# A nanobody against a Piscirickettsiaceae DUF469 protein

The target was a DUF469 domain-containing protein from Piscirickettsiaceae: MSIEQTTQRNRRLRKKLFVGEFTVHVFEVTLQLKEMSLESFEQFVDEFIDVIEENHLILGGSGDGTRQFRGIVASEKRYASATEEDRKTIEAWLKKQPQCDEATVGELVDMNDVF

The starting nanobody, numbered sequentially rather than by an antibody scheme, was: EVQLVESGGGLVQAGDSLRLSCTASGRTSSIFVMAWFRQAPGKEREFVSVIWKPVGFTDYADSVRGRFSISADSAKNTVYLQMNSLKPEDTAVYYCAVILGKHSVMFNREGEYDHWGQGTQVTVSS

Predicted starting complex, target first:
């Protein structure tokens, strides 16, 4: 097995595990939401997802049944990280929303360290 | 267009372990969320566990946290539920479900899920 073949296998493994040059950073979002109708909630979610998509991000999360939402925001590109600019953009947008009693946007963290 | 097949259910005794599998087939490239729900006799179907594949985010119902573990093999389009320290109250039909969209804000709500499997029975005797 050549040195080039060994290096390619090590790179493929780093890519599979999201480490080294393939390290991906994400950030957490925690919201306390006002009580609202299902229709109003769906509209808020649509607007939030629009902002997420406008910034080339993806959003995943869930509520706990008490109007708390916790989610993770990541880049839409598989091996790209969310950035500080992304964090600030999402934080600024969330803090302007009347539906949010509180919005907390976490620091950038290695995807592998979040869970 | 997406089909889900669960397997691994059975009859076990309290304290035992069991591993469920769910394999997706068909147009699986849009599957971003895979989850387990369960329904005990006479009860509503309830959330058990979820994995959001883009970042490997996992979550669990409080009743199973610390005992159950979800994992995924993306190459096989398969999700697993490792169930340890089983109790009689874990007796239920376990369903695999998926969300096809990149975003989801209510992983624990069954109404968000686009496709469901037929279920696999888990029975835990005392």
């Amino acid at each position: 097995m050549s040195i080039e073949q060994t290096t390619q296998r090590n790179r493929r493994l780093r890519k599979k595990l999201f480490v080294g040059e393939f390290t991906v950073h994400v950030f957490e979002v925690t919201l306390q939401l006002k009580e609202m109708s299902l229709e109003s909630f769906e509209q808020f979610v649509d607007e939030f997802i629009d902002v997420i998509e406008e910034n080339h991000l993806i959003l995943g999360g869930s509520g706990d049944g008490t109007r708390q939402f916790r989610g993770i925001v990541a880049s839409e590109k598989r091996y790209a990280s969310a950035t500080e600019e992304d964090r600030k953009t999402i934080e600024a947008w969330l803090k302007k929303q009347p539906q949010c009693d509180e919005a907390t946007v976490g620091e950038l963290v290695d995807m592998n360290d979040v869970f | 267009e997406v089909q889900l097949v669960e397997s691994g259910g059975g009859l076990v005794q309290a304290g035992d372990s069991l591993r469920l599998s769910c394999t997706a087939s068909g147009r699986t490239s849009s599957i971003f969320v895979m989850a387990w729900f369960r329904q005990a006799p006479g009860k509503e179907r309830e959330f058990v566990s979820v994995i959001w594949k883009p970042v490997g985010f996992t979550d669990y119902a409080d009743s199973v946290r610390g005992r159950f573990s979800i994992s995924a093999d993306s190459a096989k389009n398969t999700v697993y539920l490792q169930m340890n320290s089983l109790k009689p109250e874990d007796t239920a039909v376990y369903y695999c479900a998926v969300i096809l969209g990149k975003h989801s804000v209510m992983f624990n709500r069954e109404g968000e899920y686009d496709h469901w499997g037929q279920g696999t029975q888990v029975t835990v005797s005392s």

All structures and binding outcomes described here were computed, and none was measured.

## CDR2 and CDR3 along the target's strands

The F57E replacement moved predicted binding downward relative to the starting nanobody, which served as the template, the best design so far. Binder Phe57 had rested against target Phe115. Glutamate exchanged this contact for a salt bridge with target Arg70, while binder Phe107 lost its backbone hydrogen bond to target Gly61. The new charge pair apparently did not repay the loss of aromatic packing.

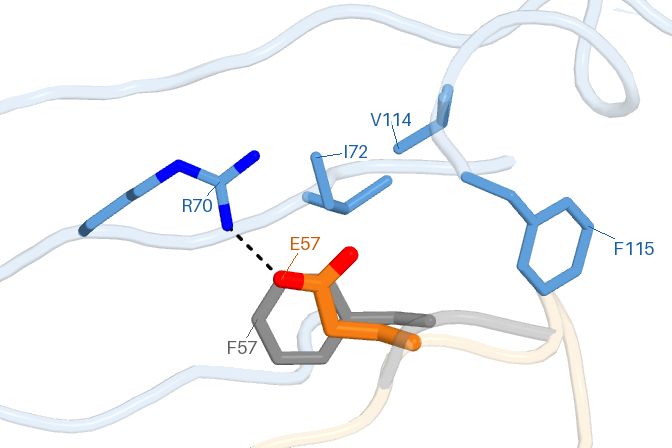
F57E is shown near target Arg70 and Phe115, with the old side chain gray, the new one orange and target residues blue. The close-ups each come from a single predicted structure, whose polar contacts are dashed; the text counts only contacts that most of the models share.

The variant combining G56F and F107R was predicted to bind worse than the template. Binder position 56 only grazed target Phe115, whether as glycine or phenylalanine. Arg107 lay against target Gly60 and Gly61 as Phe107 had, but binder residues 106 and 107 both lost their backbone hydrogen bonds to Gly61. Weaker backbone pairing may have been the cost, although neither replacement was tested alone.

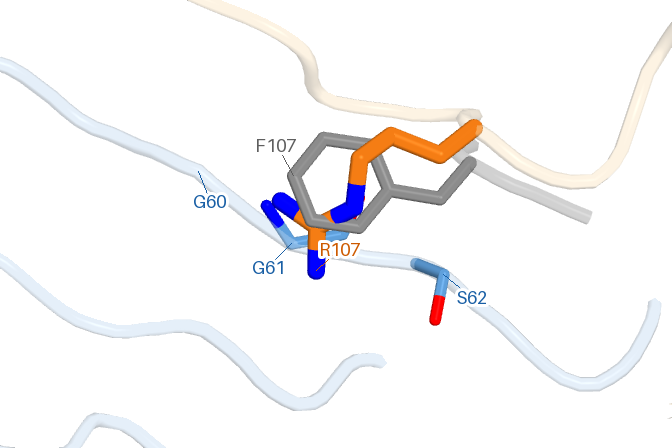
F107R is shown beside target Gly60, Gly61 and Ser62.

With N108H, computed affinity was roughly maintained. Binder Asn108 had hydrogen-bonded to the backbone of target Gly63, and histidine bonded to Ser62 instead. One polar contact seemed to stand in for another. The backbone bond from binder Phe107 to target Gly61 also disappeared, suggesting that this bond alone was dispensable. Asn108 was kept.

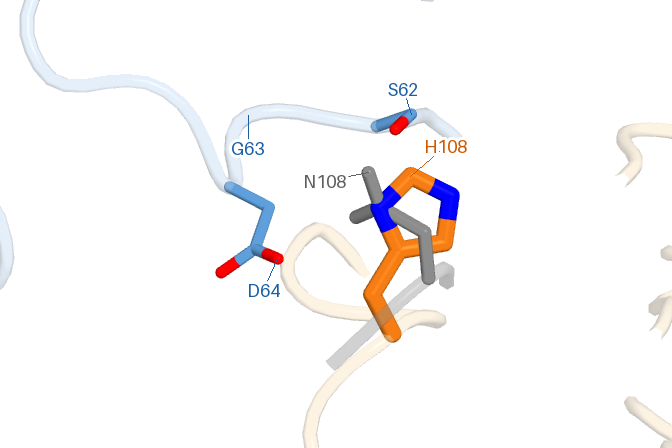
N108H is shown with target Ser62, Gly63 and Asp64.

Calculations indicated that H103F together with S104D disfavored complex formation. Binder His103 had touched target Ile49, Glu53 and Ile58 and hydrogen-bonded to Glu53 and the Leu59 backbone, while Ser104 had paired its backbone with target Leu59 and Gly61. The variant could not be placed reliably on the target, so its contacts were unknown. Removing a hydrogen-bonding ring and adding an acid near Glu53 were both plausible liabilities.

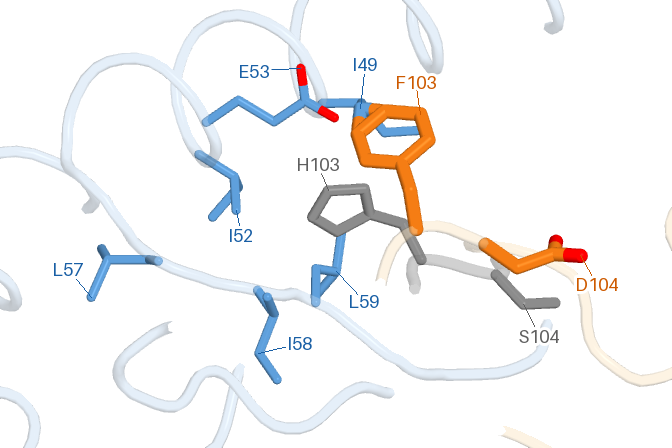
H103F and S104D are shown with target Ile49, Glu53, Ile58 and Leu59.

## The CDR2 surface

For D59M, the direction of predicted binding was downward. Binder Asp59 had made only slight contact with target Ser62, and methionine settled against that residue. A nonpolar side chain may have been a poor partner for the serine hydroxyl, but the contacts gave no clear explanation.

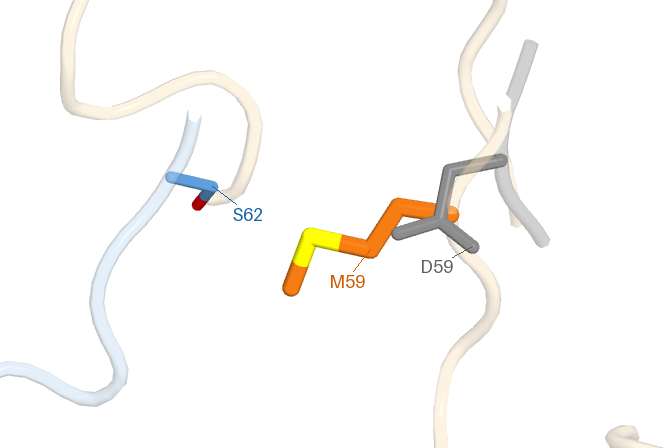
D59M is shown next to target Ser62.

The V55I variant was expected to bind about as well as the template. Binder Val55 had lain against target Met111 and Phe115. Isoleucine kept Met111 and exchanged Phe115 for Ile72, an apparently even trade within a hydrophobic patch. The template retained valine.

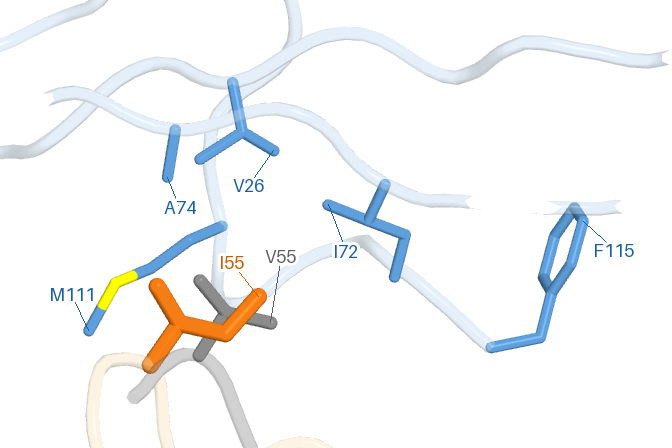
V55I is shown among target Ile72, Met111 and Phe115.

With V55L, modelled affinity worsened. Leucine also kept target Met111, but it reached Ala74 in place of Phe115, and binder Trp52 lost contact with target Ile72. Valine and isoleucine branch at the beta carbon, whereas leucine branches farther out. The patch therefore seemed to select for shape as well as hydrophobicity.

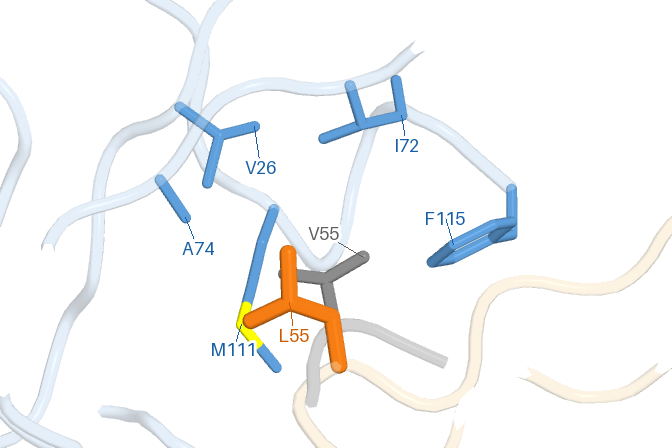
V55L is shown among target Ile72, Ala74, Met111 and Phe115.

## CDR3 between the target's helix and strand

Calculations indicated that H103R favored complex formation, and this variant became the template. Arginine gave up the histidine's packing and hydrogen bonds and merely brushed target Ile58 and Leu59, while the nanobody moved on the target. Binder Ser104 took over the contact with target Ile49 and the hydrogen bond to Glu53, and binder Asp59 bonded to target Ser62.

The backbone pairing with target Leu59 and Gly61 passed from binder Ser104 to Val105, which no longer touched target Phe69. The benefit probably arose from this new alignment, since the arginine itself made so little contact.

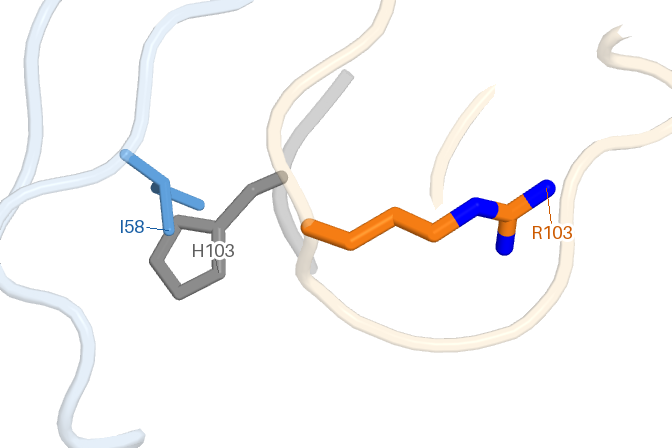
H103R is shown near target Ile58, with the old binder laid onto the new pose.

S104F sent predicted binding downward from the new template. Binder Ser104 had fitted against target Ile49 and Leu59, hydrogen-bonding to Glu53 and the Leu59 backbone. Phenylalanine kept only the Ile49 contact, and binder Met106 drew away from target Gly61, although Arg103 now reached target Glu53. The ring was probably too bulky for this junction of helix and strand.

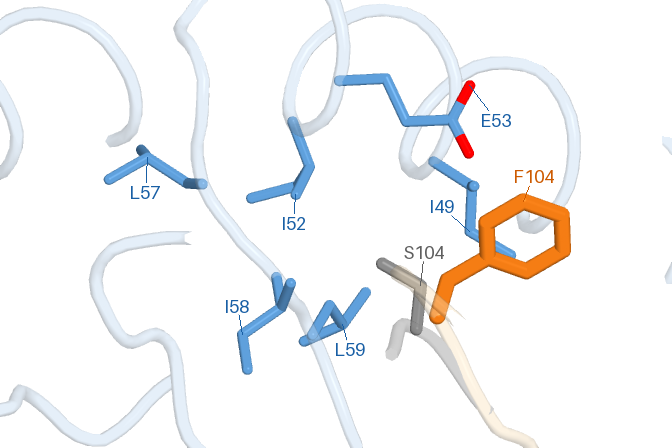
S104F is shown with target Ile49, Glu53 and Leu59.

The N108H variant, made this time with Arg103 present, was predicted to bind about as well as the template. Histidine lost the hydrogen bond to the target Gly63 backbone and only skimmed Ser62 and Gly63. Binder Arg109 gained a salt bridge with target Glu42, while binder Met106 left target Phe41. These changes may have offset each other, and Asn108 again stayed.

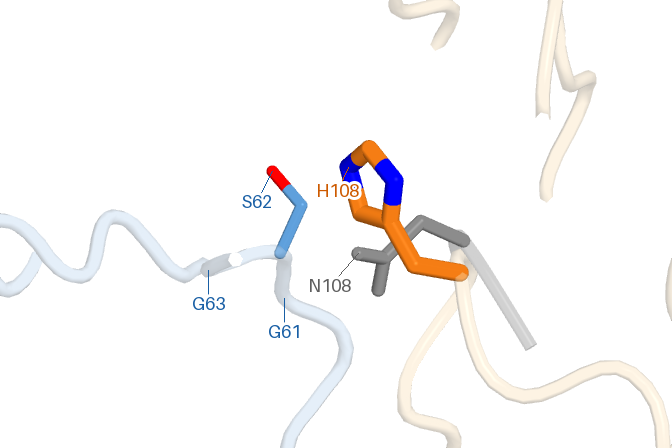
N108H is shown with target Gly61, Ser62 and Gly63.

With F107N, computed affinity was essentially unchanged. Binder Phe107 had covered target Gly60 and Gly61. Asparagine gave up Gly60 but kept the backbone pairing with Gly61 and added hydrogen bonds to that residue's backbone and to Ser62. Binder Phe57 also reached target Gly71. Glycines leave a strand's backbone accessible, which may explain why either a flat ring or a small amide served here. Phe107 was retained.

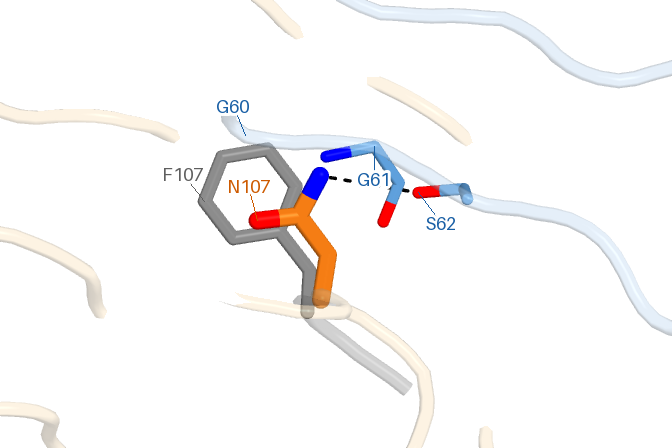
F107N is shown beside target Gly60, Gly61 and Ser62.

Calculations indicated that S104L strongly disfavored complex formation. Leucine lost the serine's hydrogen bonds and its contact with target Ile49, lying only loosely by Leu59 and Gly60. Binder Val105 now touched Ile49 but lost its backbone bond to target Gly61, and binder Met106 also left Gly61. The larger side chain seemed to disturb the loop's fit along the strand.

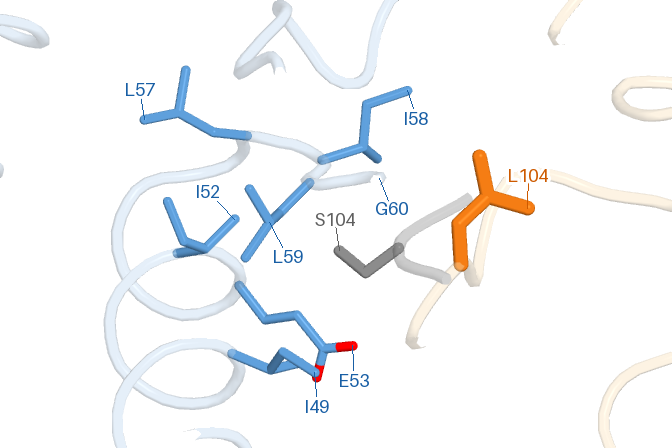
S104L is shown with target Ile49, Glu53, Leu59 and Gly60.

S104G left predicted binding about level. Glycine lacked the serine's contacts with target Ile49 and Leu59 but hydrogen-bonded to Glu53 through its backbone, while binder Met106 lost contact with target Gly61 and Ser62. Since the hydroxyl could be removed at little cost, small size appeared to be the main requirement. Serine stayed in the template.

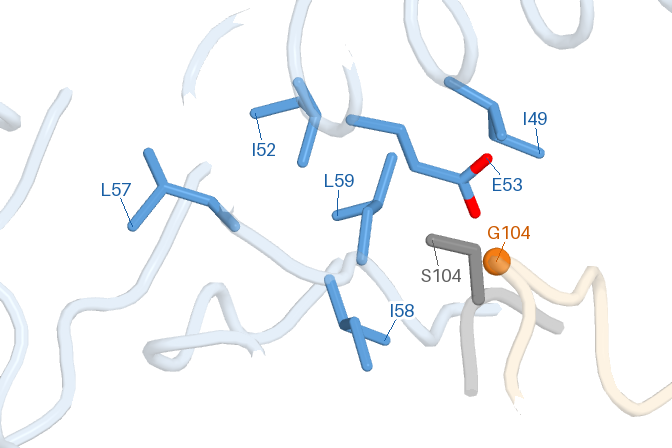
S104G is shown with target Ile49, Glu53 and Leu59.

The variant carrying T58E and V105P was expected to bind worse. Binder Thr58 had no consistent target contact, and glutamate only grazed target Phe115. Pro105 lay against target Gly60 and kept the valine's backbone bond to Gly61, but lost the one to Leu59. Proline has no amide hydrogen to donate, which offered a likely explanation, although a cost from Glu58 could not be excluded.

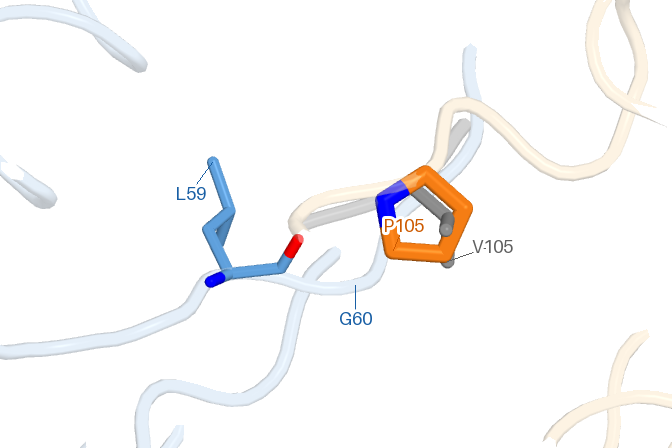
V105P is shown beside target Leu59 and Gly60.

## The rim and the helix contact

With P54D and D59S together, modelled affinity improved, and both replacements entered the template. Like the proline before it, binder Asp54 made only light contact with target Phe18 and Met111, now extending to Asn112. Binder Ser59 kept the hydrogen bond to target Ser62 but gave up the salt bridge that Asp59 had formed with Arg70.

Elsewhere, binder Ser104 moved against target Glu53 and away from Leu59, while binder Trp52 and Met106 lost contact with target Gly60 and Gly61, respectively. These contacts did not explain the gain, and neither replacement could be credited alone.

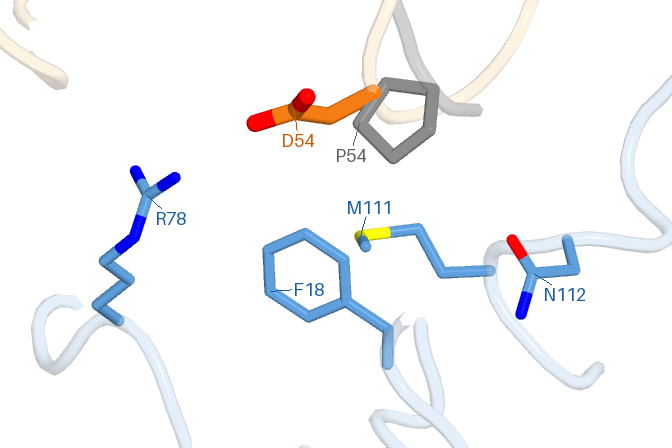
P54D is shown with target Phe18, Arg78, Met111 and Asn112.

Calculations indicated that S104N strongly disfavored complex formation. Asparagine preserved the serine's contact with target Ile49 and its hydrogen bonds to Glu53 and the Leu59 backbone. Although binder Met106 regained target Gly61, CDR2 loosened: Val55 left target Ile72, Phe57 left target Arg70, and Ser59 lost its bond to target Ser62. Even a modestly larger polar residue apparently could not fit without unsettling distant contacts.

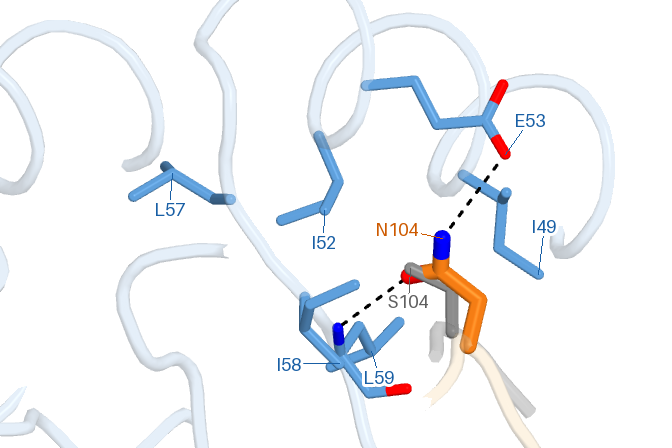
S104N is shown with target Ile49, Glu53 and Leu59.

K102Y moved predicted binding upward and was carried forward. Binder Lys102 had touched target Ile58 and hydrogen-bonded to the Ser75 backbone. Tyrosine kept both interactions and also lay against Glu76 and Arg78 in the adjoining target loop, while binder Trp52 regained target Gly60. The ring probably supplied a broader packing surface, and it removed a positive charge from the vicinity of Arg78.

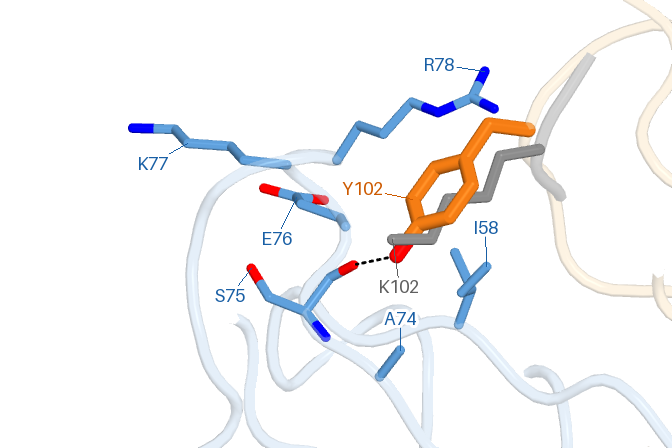
K102Y is shown with target Ile58, Ser75, Glu76 and Arg78.

## What the target asked of a binder

The best design overall carried P54D, D59S, K102Y and H103R, and was predicted to bind far better than the starting nanobody, with a confidently modelled interface: EVQLVESGGGLVQAGDSLRLSCTASGRTSSIFVMAWFRQAPGKEREFVSVIWKDVGFTSYADSVRGRFSISADSAKNTVYLQMNSLKPEDTAVYYCAVILGYRSVMFNREGEYDHWGQGTQVTVSS

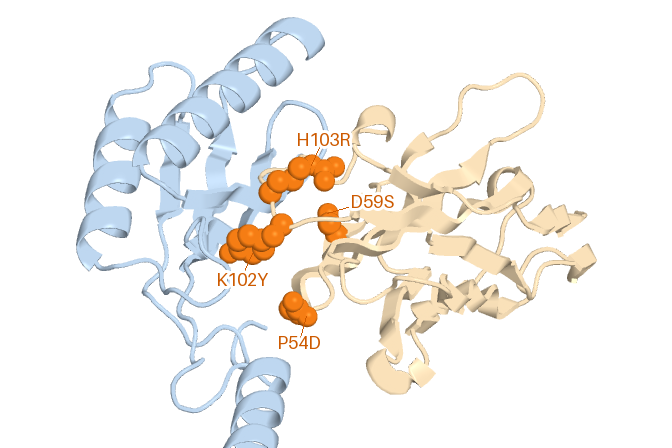
The final complex is shown with the target pale blue, the binder pale orange and side chains that differ from the start as orange spheres.

The predictions favored a CDR3 paired with the target's glycine-rich strand, binder Val105 bonding through its backbone to target Leu59 and Gly61, and Phe107 to Gly61. Binder Met106 lay against target Phe41, Val45 and Phe69, and Arg109 formed a salt bridge with target Asp46. Position 104, beside target Glu53, needed a small residue, serine or glycine. Tyrosine suited position 102, against target Ile58 and the Glu76–Arg78 loop, and arginine suited position 103, apparently through its effect on alignment. Position 107 accepted phenylalanine or asparagine, and position 108 asparagine or histidine.

In CDR2, the predictions favored hydrophobic cover for the target surface around Ile72, Met111 and Phe115, supplied by binder Trp52, Phe57 and a beta-branched residue at position 55. Binder Asp54 and Ser59 were favored as a pair, and in the final model they formed a salt bridge with target Arg78 and a hydrogen bond with target Ser62, respectively.

Above all, the calculations argued against phenylalanine, leucine or asparagine at binder position 104. They also disfavored leucine at 55, glutamate at 57 and methionine at 59. Proline at 105 and arginine at 107 were suspect because backbone bonds were lost, although each was tested only alongside another replacement.